Q: The target is a bacterial DUF6883 domain-containing protein, and the binder a 93-residue minibinder.

Target: MKIPNANKAVIDSEKLHNYILSPVHPVGRFKAAFFKKLGYSTNNWKVLEQDLRNQILSQNVNEVKLTRYGRKFIIKGFLRGPPKKTVQIVTVWAIIKGENIPRFITAYPGE

Starting design: MKRELRFLIKAFEALLESLIKRSIKNGDFKNAKKLKKLLKKLKKTAKKDLSDDEVYDDFKEIANEFFDFVKENGGPFSDDFWYFMWEIVFFFE

Predicted starting complex, target first:
């Protein structure tokens, strides 16, 4: 099963630029270090957005759970970064209660 | 789970430290004191030789105390703060 409305998914540009990829964000900097190893930084945040859309959202969902806030989706997939290095990544998406589009929550390293 | 749990605990410590600094800068010393107590609990949990399940339960309790703090203050926190809040929420759900 693929995530519903994958083509309409929201990946917040401010989240990618100012949090996920920011080496100076007090919390996000830990994720930024991981993504830097894959070739992503604040300078090419749009590439990460495109790679998440094209490589991750096209894959089958590994876990779906109904929560108090909506449906949580886990997509464990392979991500090929700009230096052509492929790693397994786990991504978390949600369709919030009352809505019908997935929103990018976060990502972290897989095995 | 173990890897993400350790990441979230480290990230939460960093968030609490950042919020404490911001509270002090803004003269909100009551909030700074509450946040310092919560950070102390989190650091104590991080140092324990506990099973993954015990760390998870302690972390969940600390996170719920923090969510209560946020509700009490009506938090006009930045968007980047809320990005991490949603990570924690969906980690436990």
């Amino acid at each position: 099963m693929k995530i519903p409305n994958a083509n309409k998914a929201v990946i917040d540009s401010e989240k990618l630029h100012n949090y996920i990829l920011s080496p100076v964000h007090p919390v996000g900097r830990f994720k930024a270090a991981f993504f830097k190893k894959l070739g992503y930084s604040t300078n090419n945040w749009k590439v990460l957005e495109q790679d998440l859309r094209n490589q991750i959202l096209s894959q089958n969902v590994n876990e779906v759970k109904l929560t108090r806030y909506g449906r949580k989706f886990i997509i464990k997939g392979f991500l090929r970064g700009p230096p052509k290095k492929t790693v397994q990544i786990v991504t978390v998406w949600a369709i919030i209660k009352g809505e019908n589009i997935p929103r990018f929550i976060t990502a972290y390293p897989g095995e | 789970m173990k890897r993400e749990l350790r990441f979230l605990i480290k990230a939460f410590e960093a968030l609490l430290e950042s919020l404490i600094k911001r509270s002090i800068k803004n003269g909100d010393f009551k909030n700074a004191k509450k946040l310092k107590k919560l950070l102390k609990k989190l650091k104590k949990t991080a140092k324990k030789d506990l099973s993954d399940d015990e760390v998870y339960d302690d972390f969940k309790e600390i996170a719920n105390e923090f969510f209560d703090f946020v509700k009490e203050n009506g938090g006009p926190f930045s968007d980047d703060f809320w990005y991490f809040m949603w990570e924690i929420v969906f980690f436990f759900e």

How does the binder sit?

A: Every structure and binding outcome here comes from computation rather than experiment. The binder's first helix, including Arg3, Glu4 and Phe7, lies against target Val27, Phe30, Lys31 and the stretch from Tyr108 to Gly110. Its fourth helix, including Tyr83, Glu87 and Phe90, runs from target Tyr19 to Tyr69. Binder Asp80 and Glu93 add contacts from flanking loops.

Q: Binder Leu15 touches target Val27. Glu87 hydrogen-bonds to target Tyr19 and Thr106 and salt-bridges Lys31, while Phe90 rests against target Tyr69, Lys72, Ala94 and Ile105. Tell me whether Leu15→Val + Glu87→Tyr + Phe90→Trp binds better or worse than the start.

A: Far worse, by prediction, with no reliable pose. Tyrosine cannot keep the salt bridge, a possible cause, though the mutations cannot be judged separately.

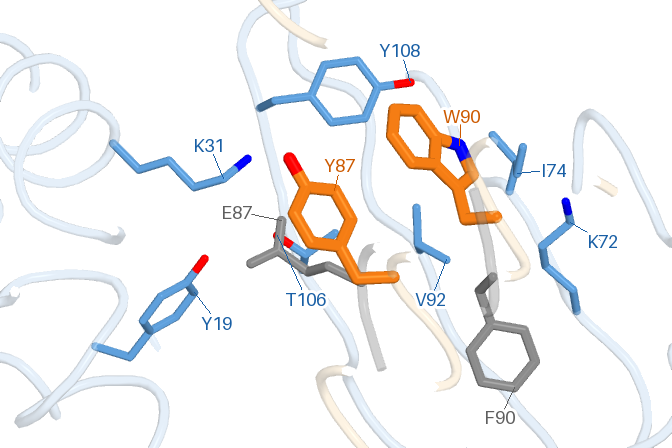
Phe90→Trp and Glu87→Tyr near target Tyr19, Lys31 and Lys72, with old side chains gray, new ones orange and target residues blue. Throughout, dashed lines are the polar contacts of just the one model drawn; the description keeps to bonds found in a majority of the models.

Q: Binder Arg3 touches target Pro109 and hydrogen-bonds to Gly110's backbone, Glu4 meets target Tyr108, and Glu93 salt-bridges target Arg68. Does Arg3→Asn + Glu4→Lys + Glu93→Tyr reduce binding?

A: Yes, predicted binding falls, and the placement becomes uncertain. Asparagine may be too short to reach the target's tail.

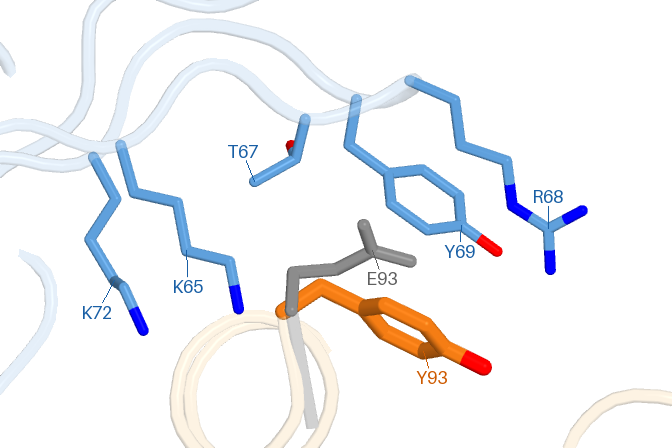
Glu93→Tyr beside target Thr67, Arg68 and Tyr69.

Q: Can Arg3→Leu + Phe90→Gly + Glu93→Asp, altering the contacts with target Gly110, Ile105 and Arg68 respectively, out-bind the running best?

A: No, it is predicted to fall far short and finds no convincing pose. Glycine removes an entire ring, probably leaving hydrophobic target surface uncovered.

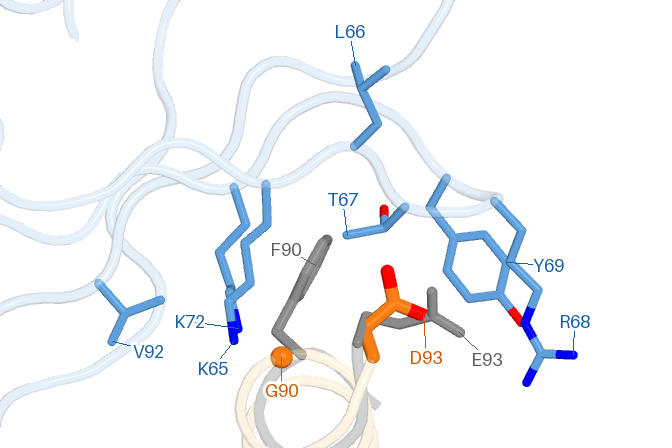
Glu93→Asp and Phe90→Gly near target Arg68, Tyr69 and Lys72.

Q: Binder Phe7 lies against target Phe30 and Lys31, Asp80 hydrogen-bonds to target His25, and Tyr83 covers target Glu14, Lys15 and Tyr19. Is Phe7→Trp + Asp80→Glu + Tyr83→Gly expected to keep, gain or lose binding?

A: Likely to lose a great deal. No dependable pose emerges, but glycine plausibly both sacrifices ring packing and loosens the fourth helix.

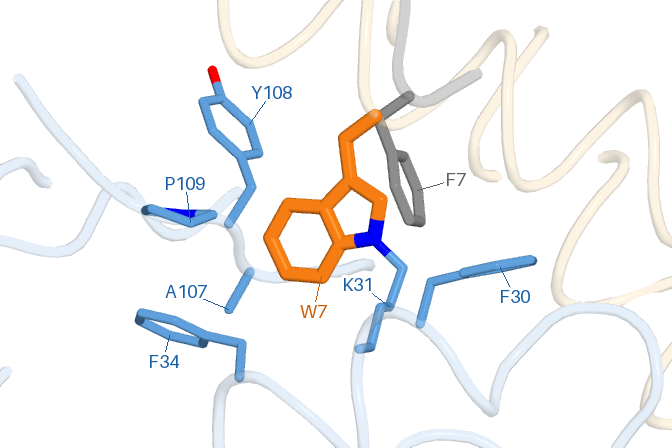
Phe7→Trp among target Phe30, Lys31 and Tyr108.

Q: Tell me how Glu4→Leu + Asp80→Phe + Glu93→Met compares, replacing the acids beside target Tyr108, His25 and Arg68.

A: Worse in the prediction, with the docking unresolved. These nonpolar side chains cannot reproduce the His25 hydrogen bond or Arg68 salt bridge, but the cause remains unclear.

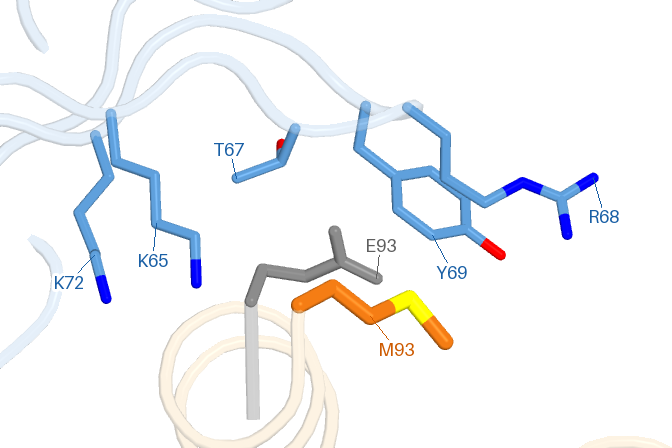
Glu93→Met near target Thr67, Arg68 and Tyr69.

Q: Binder Glu4 touches target Tyr108, Phe84 target Tyr19 and Val27, and Phe90 the patch around target Ala94. Does Glu4→Met + Phe84→Tyr + Phe90→Trp reduce binding?

A: No, it increases predicted binding and becomes the running best. Met4 and Tyr84 keep their predecessors' partners, while Trp90 additionally reaches target Thr67, Gly70 and Ile96. Binder Leu8 now touches target Tyr108, and Glu87 hydrogen-bonds to it. The larger ring may fill its patch better, though credit is shared. Its earlier loss therefore probably reflects the accompanying mutations.

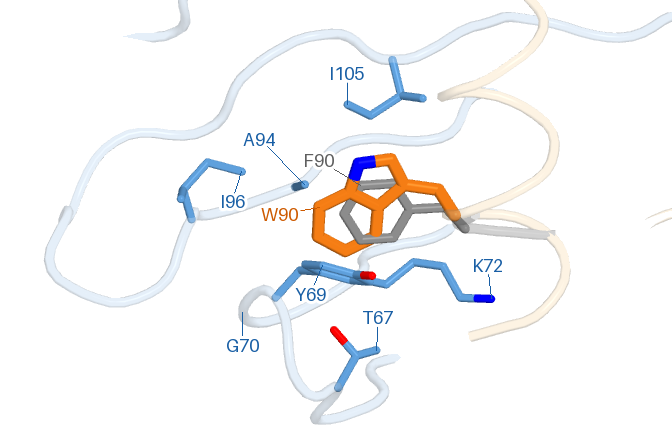
Phe90→Trp among target Tyr69, Lys72, Ile96 and Ile105.

Q: Binder Met4 touches target Tyr108, Asp80 now bonds to target His25 through backbone, and Trp90 spans that patch. Can Met4→Pro + Asp80→Gly + Trp90→Ile out-bind the running best?

A: No, modelled binding drops sharply, without a settled pose. Isoleucine is hydrophobic but probably lacks tryptophan's breadth, and proline may disturb the first helix.

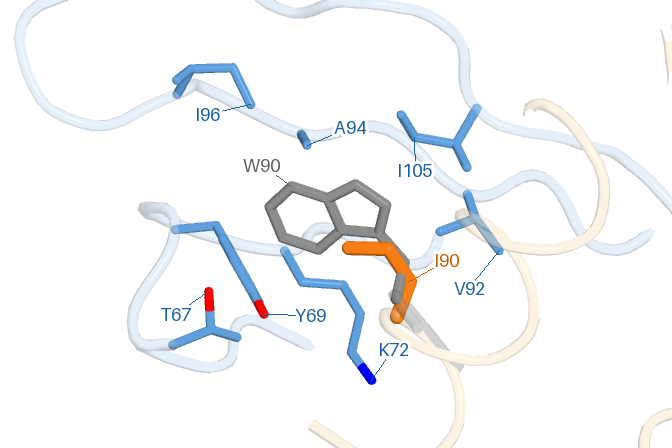
Trp90→Ile near target Tyr69, Ala94 and Ile96.

Q: Binder Arg3 holds target Gly110, Ala11 grazes target Val27 and Phe30, and Glu87 links target Tyr19, Lys31, Thr106 and Tyr108. Should Arg3→Lys + Ala11→Leu + Glu87→Asn keep, gain or lose binding?

A: A heavy loss is expected, and no trustworthy pose appears. Asparagine, shorter and neutral, probably cannot sustain glutamate's network; leucine might also crowd the interface.

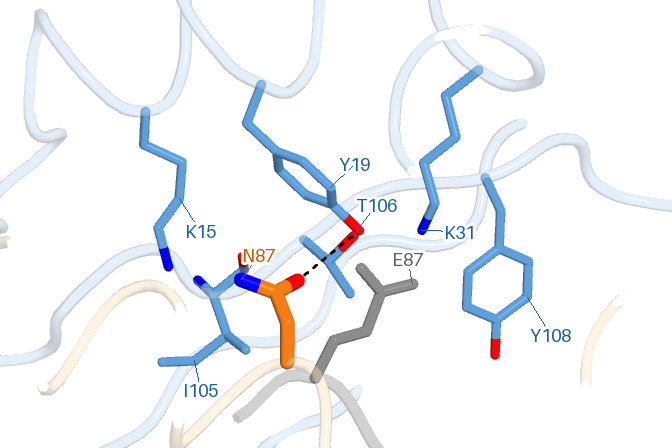
Glu87→Asn near target Tyr19, Lys31, Thr106 and Tyr108.

Q: Binder Phe81 only brushes target His25, and Phe91 target Lys72 and Tyr108. Arg3 still holds the target's tail. Is Arg3→Gln + Phe81→Trp + Phe91→Leu better or worse?

A: Much worse, as computed, with no clear placement. Losing arginine's reach may matter, or the phenylalanines may support the binder's own fold.

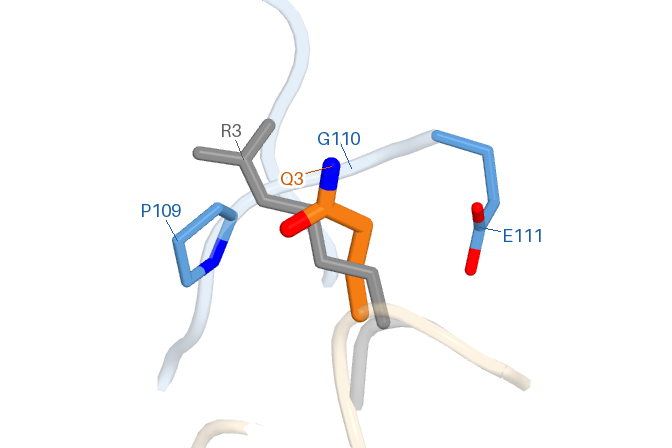
Arg3→Gln beside target Pro109, Gly110 and Glu111.

Q: Binder Met4 meets target Tyr108, Lys10 target Phe30, and Glu93 target Arg68. Does Met4→Lys + Lys10→Pro + Glu93→Asp reduce binding?

A: Yes, the predicted reduction is large and the pose uncertain. Proline lacks the backbone hydrogen a helix needs, so it could kink the segment facing target Phe30.

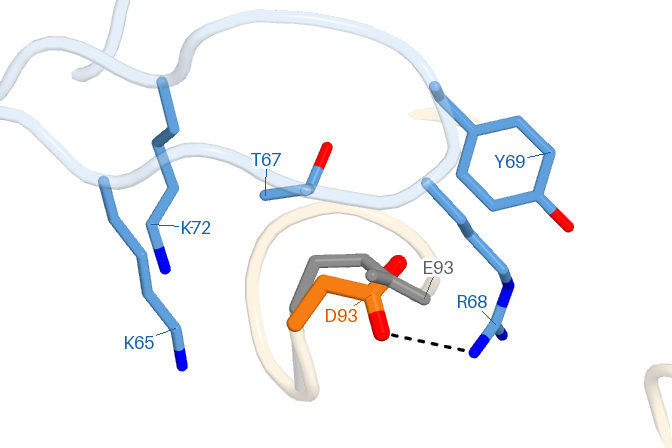
Glu93→Asp near target Lys65, Arg68 and Tyr69.

Q: Can Arg3→Lys + Phe91→Ile + Glu93→Phe, changing the residues beside target Gly110, Lys72 and Arg68, out-bind the running best?

A: No, the prediction is roughly a tie, and the running best stays. Lys3 keeps the Gly110 bond and also engages target Glu111, while Ile91 forms a backbone bond with target Lys72. Phe93 only skims target Thr67 and Arg68, and binder Leu8 and Glu87 lose target Tyr108. Gains may offset losses, and the Arg68 salt bridge looks dispensable.

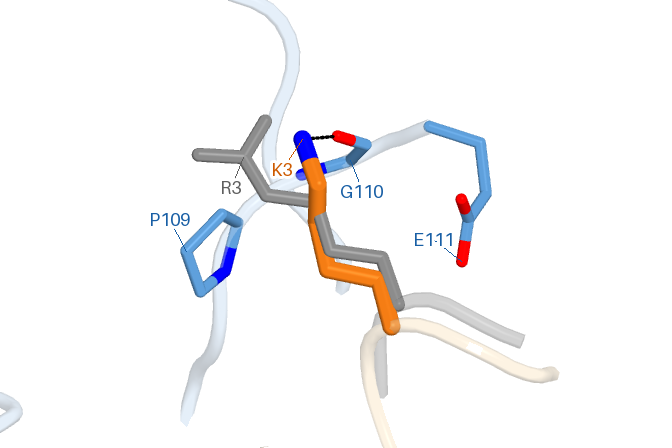
Arg3→Lys against target Pro109, Gly110 and Glu111.

Q: Binder Ser18 grazes target Pro26, Tyr83 covers target Glu14, Lys15 and Tyr19, and Glu93 pairs with target Arg68. Would Ser18→His + Tyr83→Phe + Glu93→Gln keep, gain or lose binding?

A: Likely to gain, making it the running best. His18 rests against target Pro26, and Phe83 adds contact with target Asp12. Gln93 gives up the salt bridge but stays against target Thr67 and Tyr69, with backbone bonds to Lys65 and Lys72. Histidine's ring may suit the proline, although no mutation is isolated.

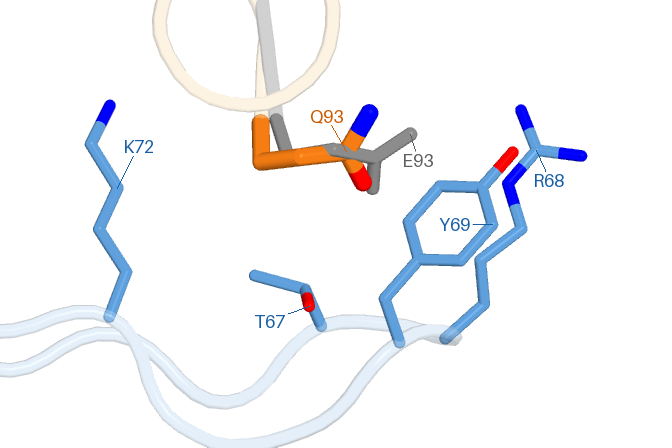
Glu93→Gln beside target Thr67, Tyr69 and Lys72.

Q: Binder Ala11 lightly touches target Val27 and Phe30, Ala14 leans on target Phe30, and Phe83 adjoins target Asp12. Tell me whether Ala11→Gly + Ala14→Ser + Phe83→Tyr binds better or worse.

A: Better by prediction, so all three carry forward. Ser14 hydrogen-bonds to target Pro26's backbone, and the restored Tyr83 to target Asp12. Gly11 remains peripheral, and binder Leu15 loses target Val27. Hydroxyls meeting nearby acceptors plausibly explain the gain, suggesting that Phe83 was not behind the previous one.

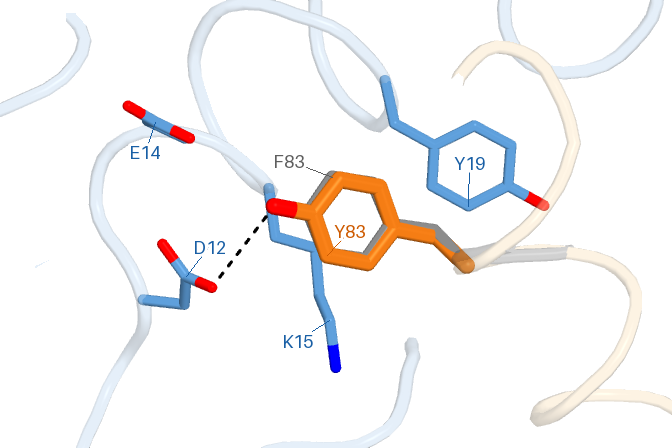
Phe83→Tyr near target Asp12, Glu14, Lys15 and Tyr19.

Q: Binder Ser14 bonds to target Pro26, Phe81 now lies along target His25 through Val27, and Glu87 pairs with target Lys31. Does Ser14→Ile + Phe81→Ser + Glu87→Arg reduce binding?

A: Yes, severely in the prediction, leaving no credible pose. Arginine would put positive charge beside the target's lysine, while the other mutations remove a hydroxyl and a ring.

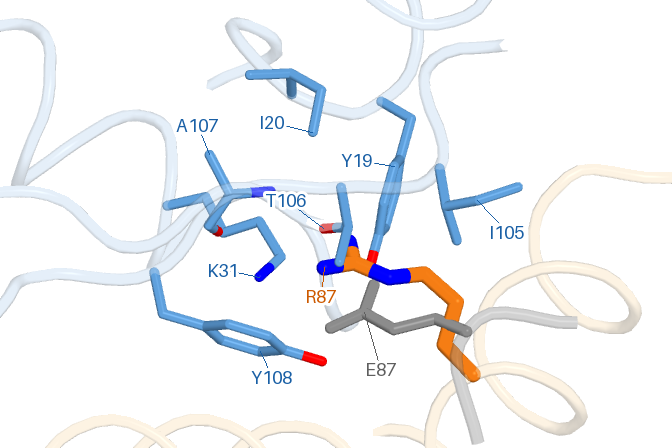
Glu87→Arg, laid onto the earlier design's pose, near target Tyr19, Lys31 and Thr106.

Q: Binder His18 touches target Pro26, while Asp80 and Phe91 make backbone bonds with target His25 and Lys72. Can His18→Asn + Asp80→Asn + Phe91→Ile out-bind the running best?

A: No, it is expected to fall far short. Both backbone bonds survive and Asn80 touches target Pro26, but Asn18 hardly reaches that proline. Binder Phe81 loses target His25, and Tyr83 loses target Glu14 and its Asp12 bond. This edge may loosen, though the contacts only partly explain so large a drop.

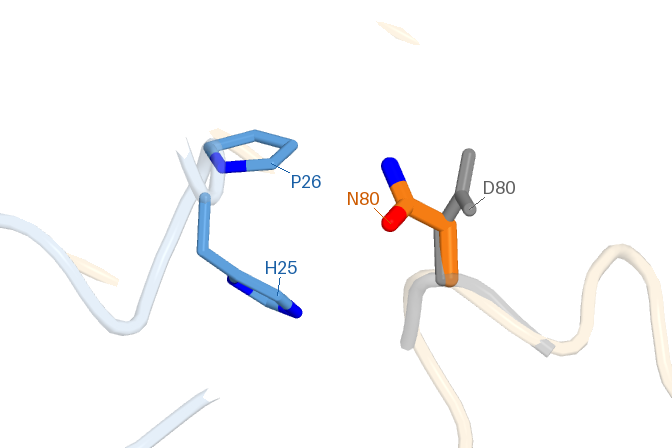
Asp80→Asn beside target His25 and Pro26.

Q: Binder Met1 skims target Glu111, Phe7 now spans target Phe30, Lys31, Tyr108 and Pro109, and Tyr83 bonds to target Asp12. Is Met1→Ile + Phe7→Arg + Tyr83→Phe expected to keep, gain or lose binding?

A: Likely to lose substantially. Arg7 retains only target Phe30, Ile1 has no steady partner, and binder Arg3 releases the target's tail. Phe83 keeps its packing without the hydrogen bond. Since an improved variant contained Phe83, the likelier cause is charged arginine replacing the ring at position 7.

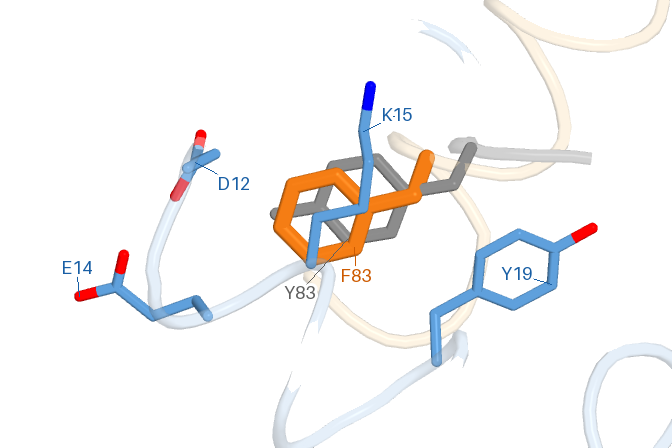
Tyr83→Phe near target Asp12, Lys15 and Tyr19.

Q: Binder Arg3 engages target Pro109 through Glu111, Glu87 holds its network around target Lys31, and Gln93 touches target Thr67 and Tyr69. Is Arg3→Glu + Glu87→Gly + Gln93→Leu better or worse?

A: Far worse, as modelled, with no secure placement. Glycine erases the side chain behind that network, and Glu3 may repel target Glu111.

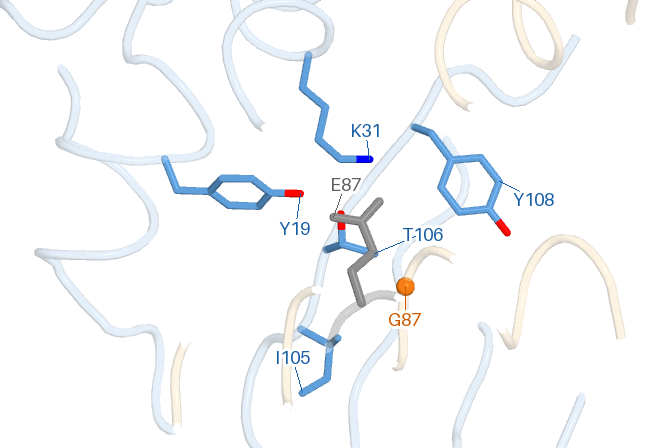
Glu87→Gly near target Tyr19, Lys31, Thr106 and Tyr108.

Q: Binder Leu8 touches target Tyr108, Arg3 the target's tail, and Gln93 target Lys65, Thr67 and Tyr69. Does Arg3→Lys + Leu8→Ile + Gln93→Leu reduce binding?

A: Yes, predicted binding falls steeply. Lys3 keeps the bond to target Gly110 but loses Pro109, Ile8 retains target Tyr108, and Leu93 makes no lasting contact. Binder Tyr83 also loses its bond to target Asp12. Small losses may accumulate, but they do not clearly explain the size, since the tied variant also had Lys3 and little contact at 93.

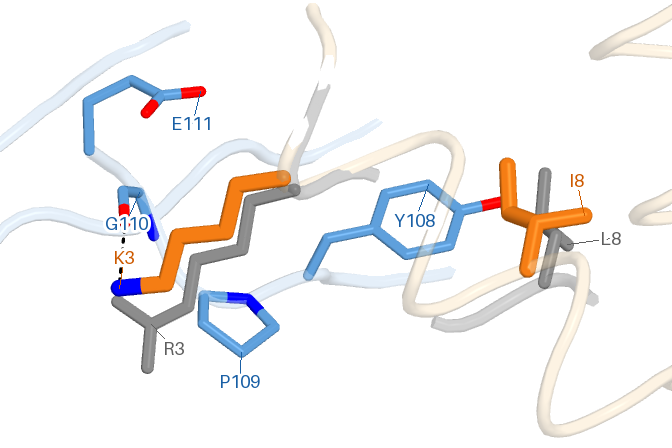
Arg3→Lys and Leu8→Ile near target Tyr108, Gly110 and Glu111.

Q: Which design is best overall?

A: The one carrying Glu4→Met + Ala11→Gly + Ala14→Ser + Ser18→His + Phe84→Tyr + Phe90→Trp + Glu93→Gln. It is predicted to bind far better than the start, with a confidently modelled interface.

Final design: MKRMLRFLIKGFESLLEHLIKRSIKNGDFKNAKKLKKLLKKLKKTAKKDLSDDEVYDDFKEIANEFFDFVKENGGPFSDDFWYYMWEIVWFFQ

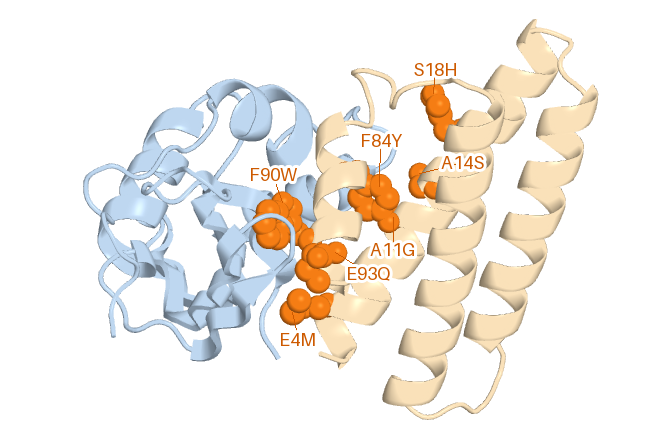
The whole final complex, with the target pale blue, the binder pale orange and side chains differing from the start as orange spheres.

Q: What does this target want from a binder?

A: The predictions favor aromatic packing around an acidic anchor, though grouped mutations make each assignment an inference. Binder Glu87 pairs with target Lys31 and hydrogen-bonds to Tyr19, Thr106 and Tyr108; every variant replacing it fares far worse. Position 90 favors a broad ring, tryptophan, against target Tyr69, Ala94, Ile96 and Ile105. Binder Phe7 covers target Phe30 and Tyr108, with Met4 and Leu8 alongside, and rings at 81, 83 and 84 cover the region from target Glu14 to Val27.

At the edges, the predictions favor a long, positive side chain at 3 for the target's tail, hydroxyls at 14 and 83 for target Pro26's backbone and Asp12, histidine at 18, and glutamine at 93, where charge seems unnecessary. They disfavor removing glutamate at 87, shrinking the rings at 83 or 90, putting charge at 7, and placing proline in the first helix.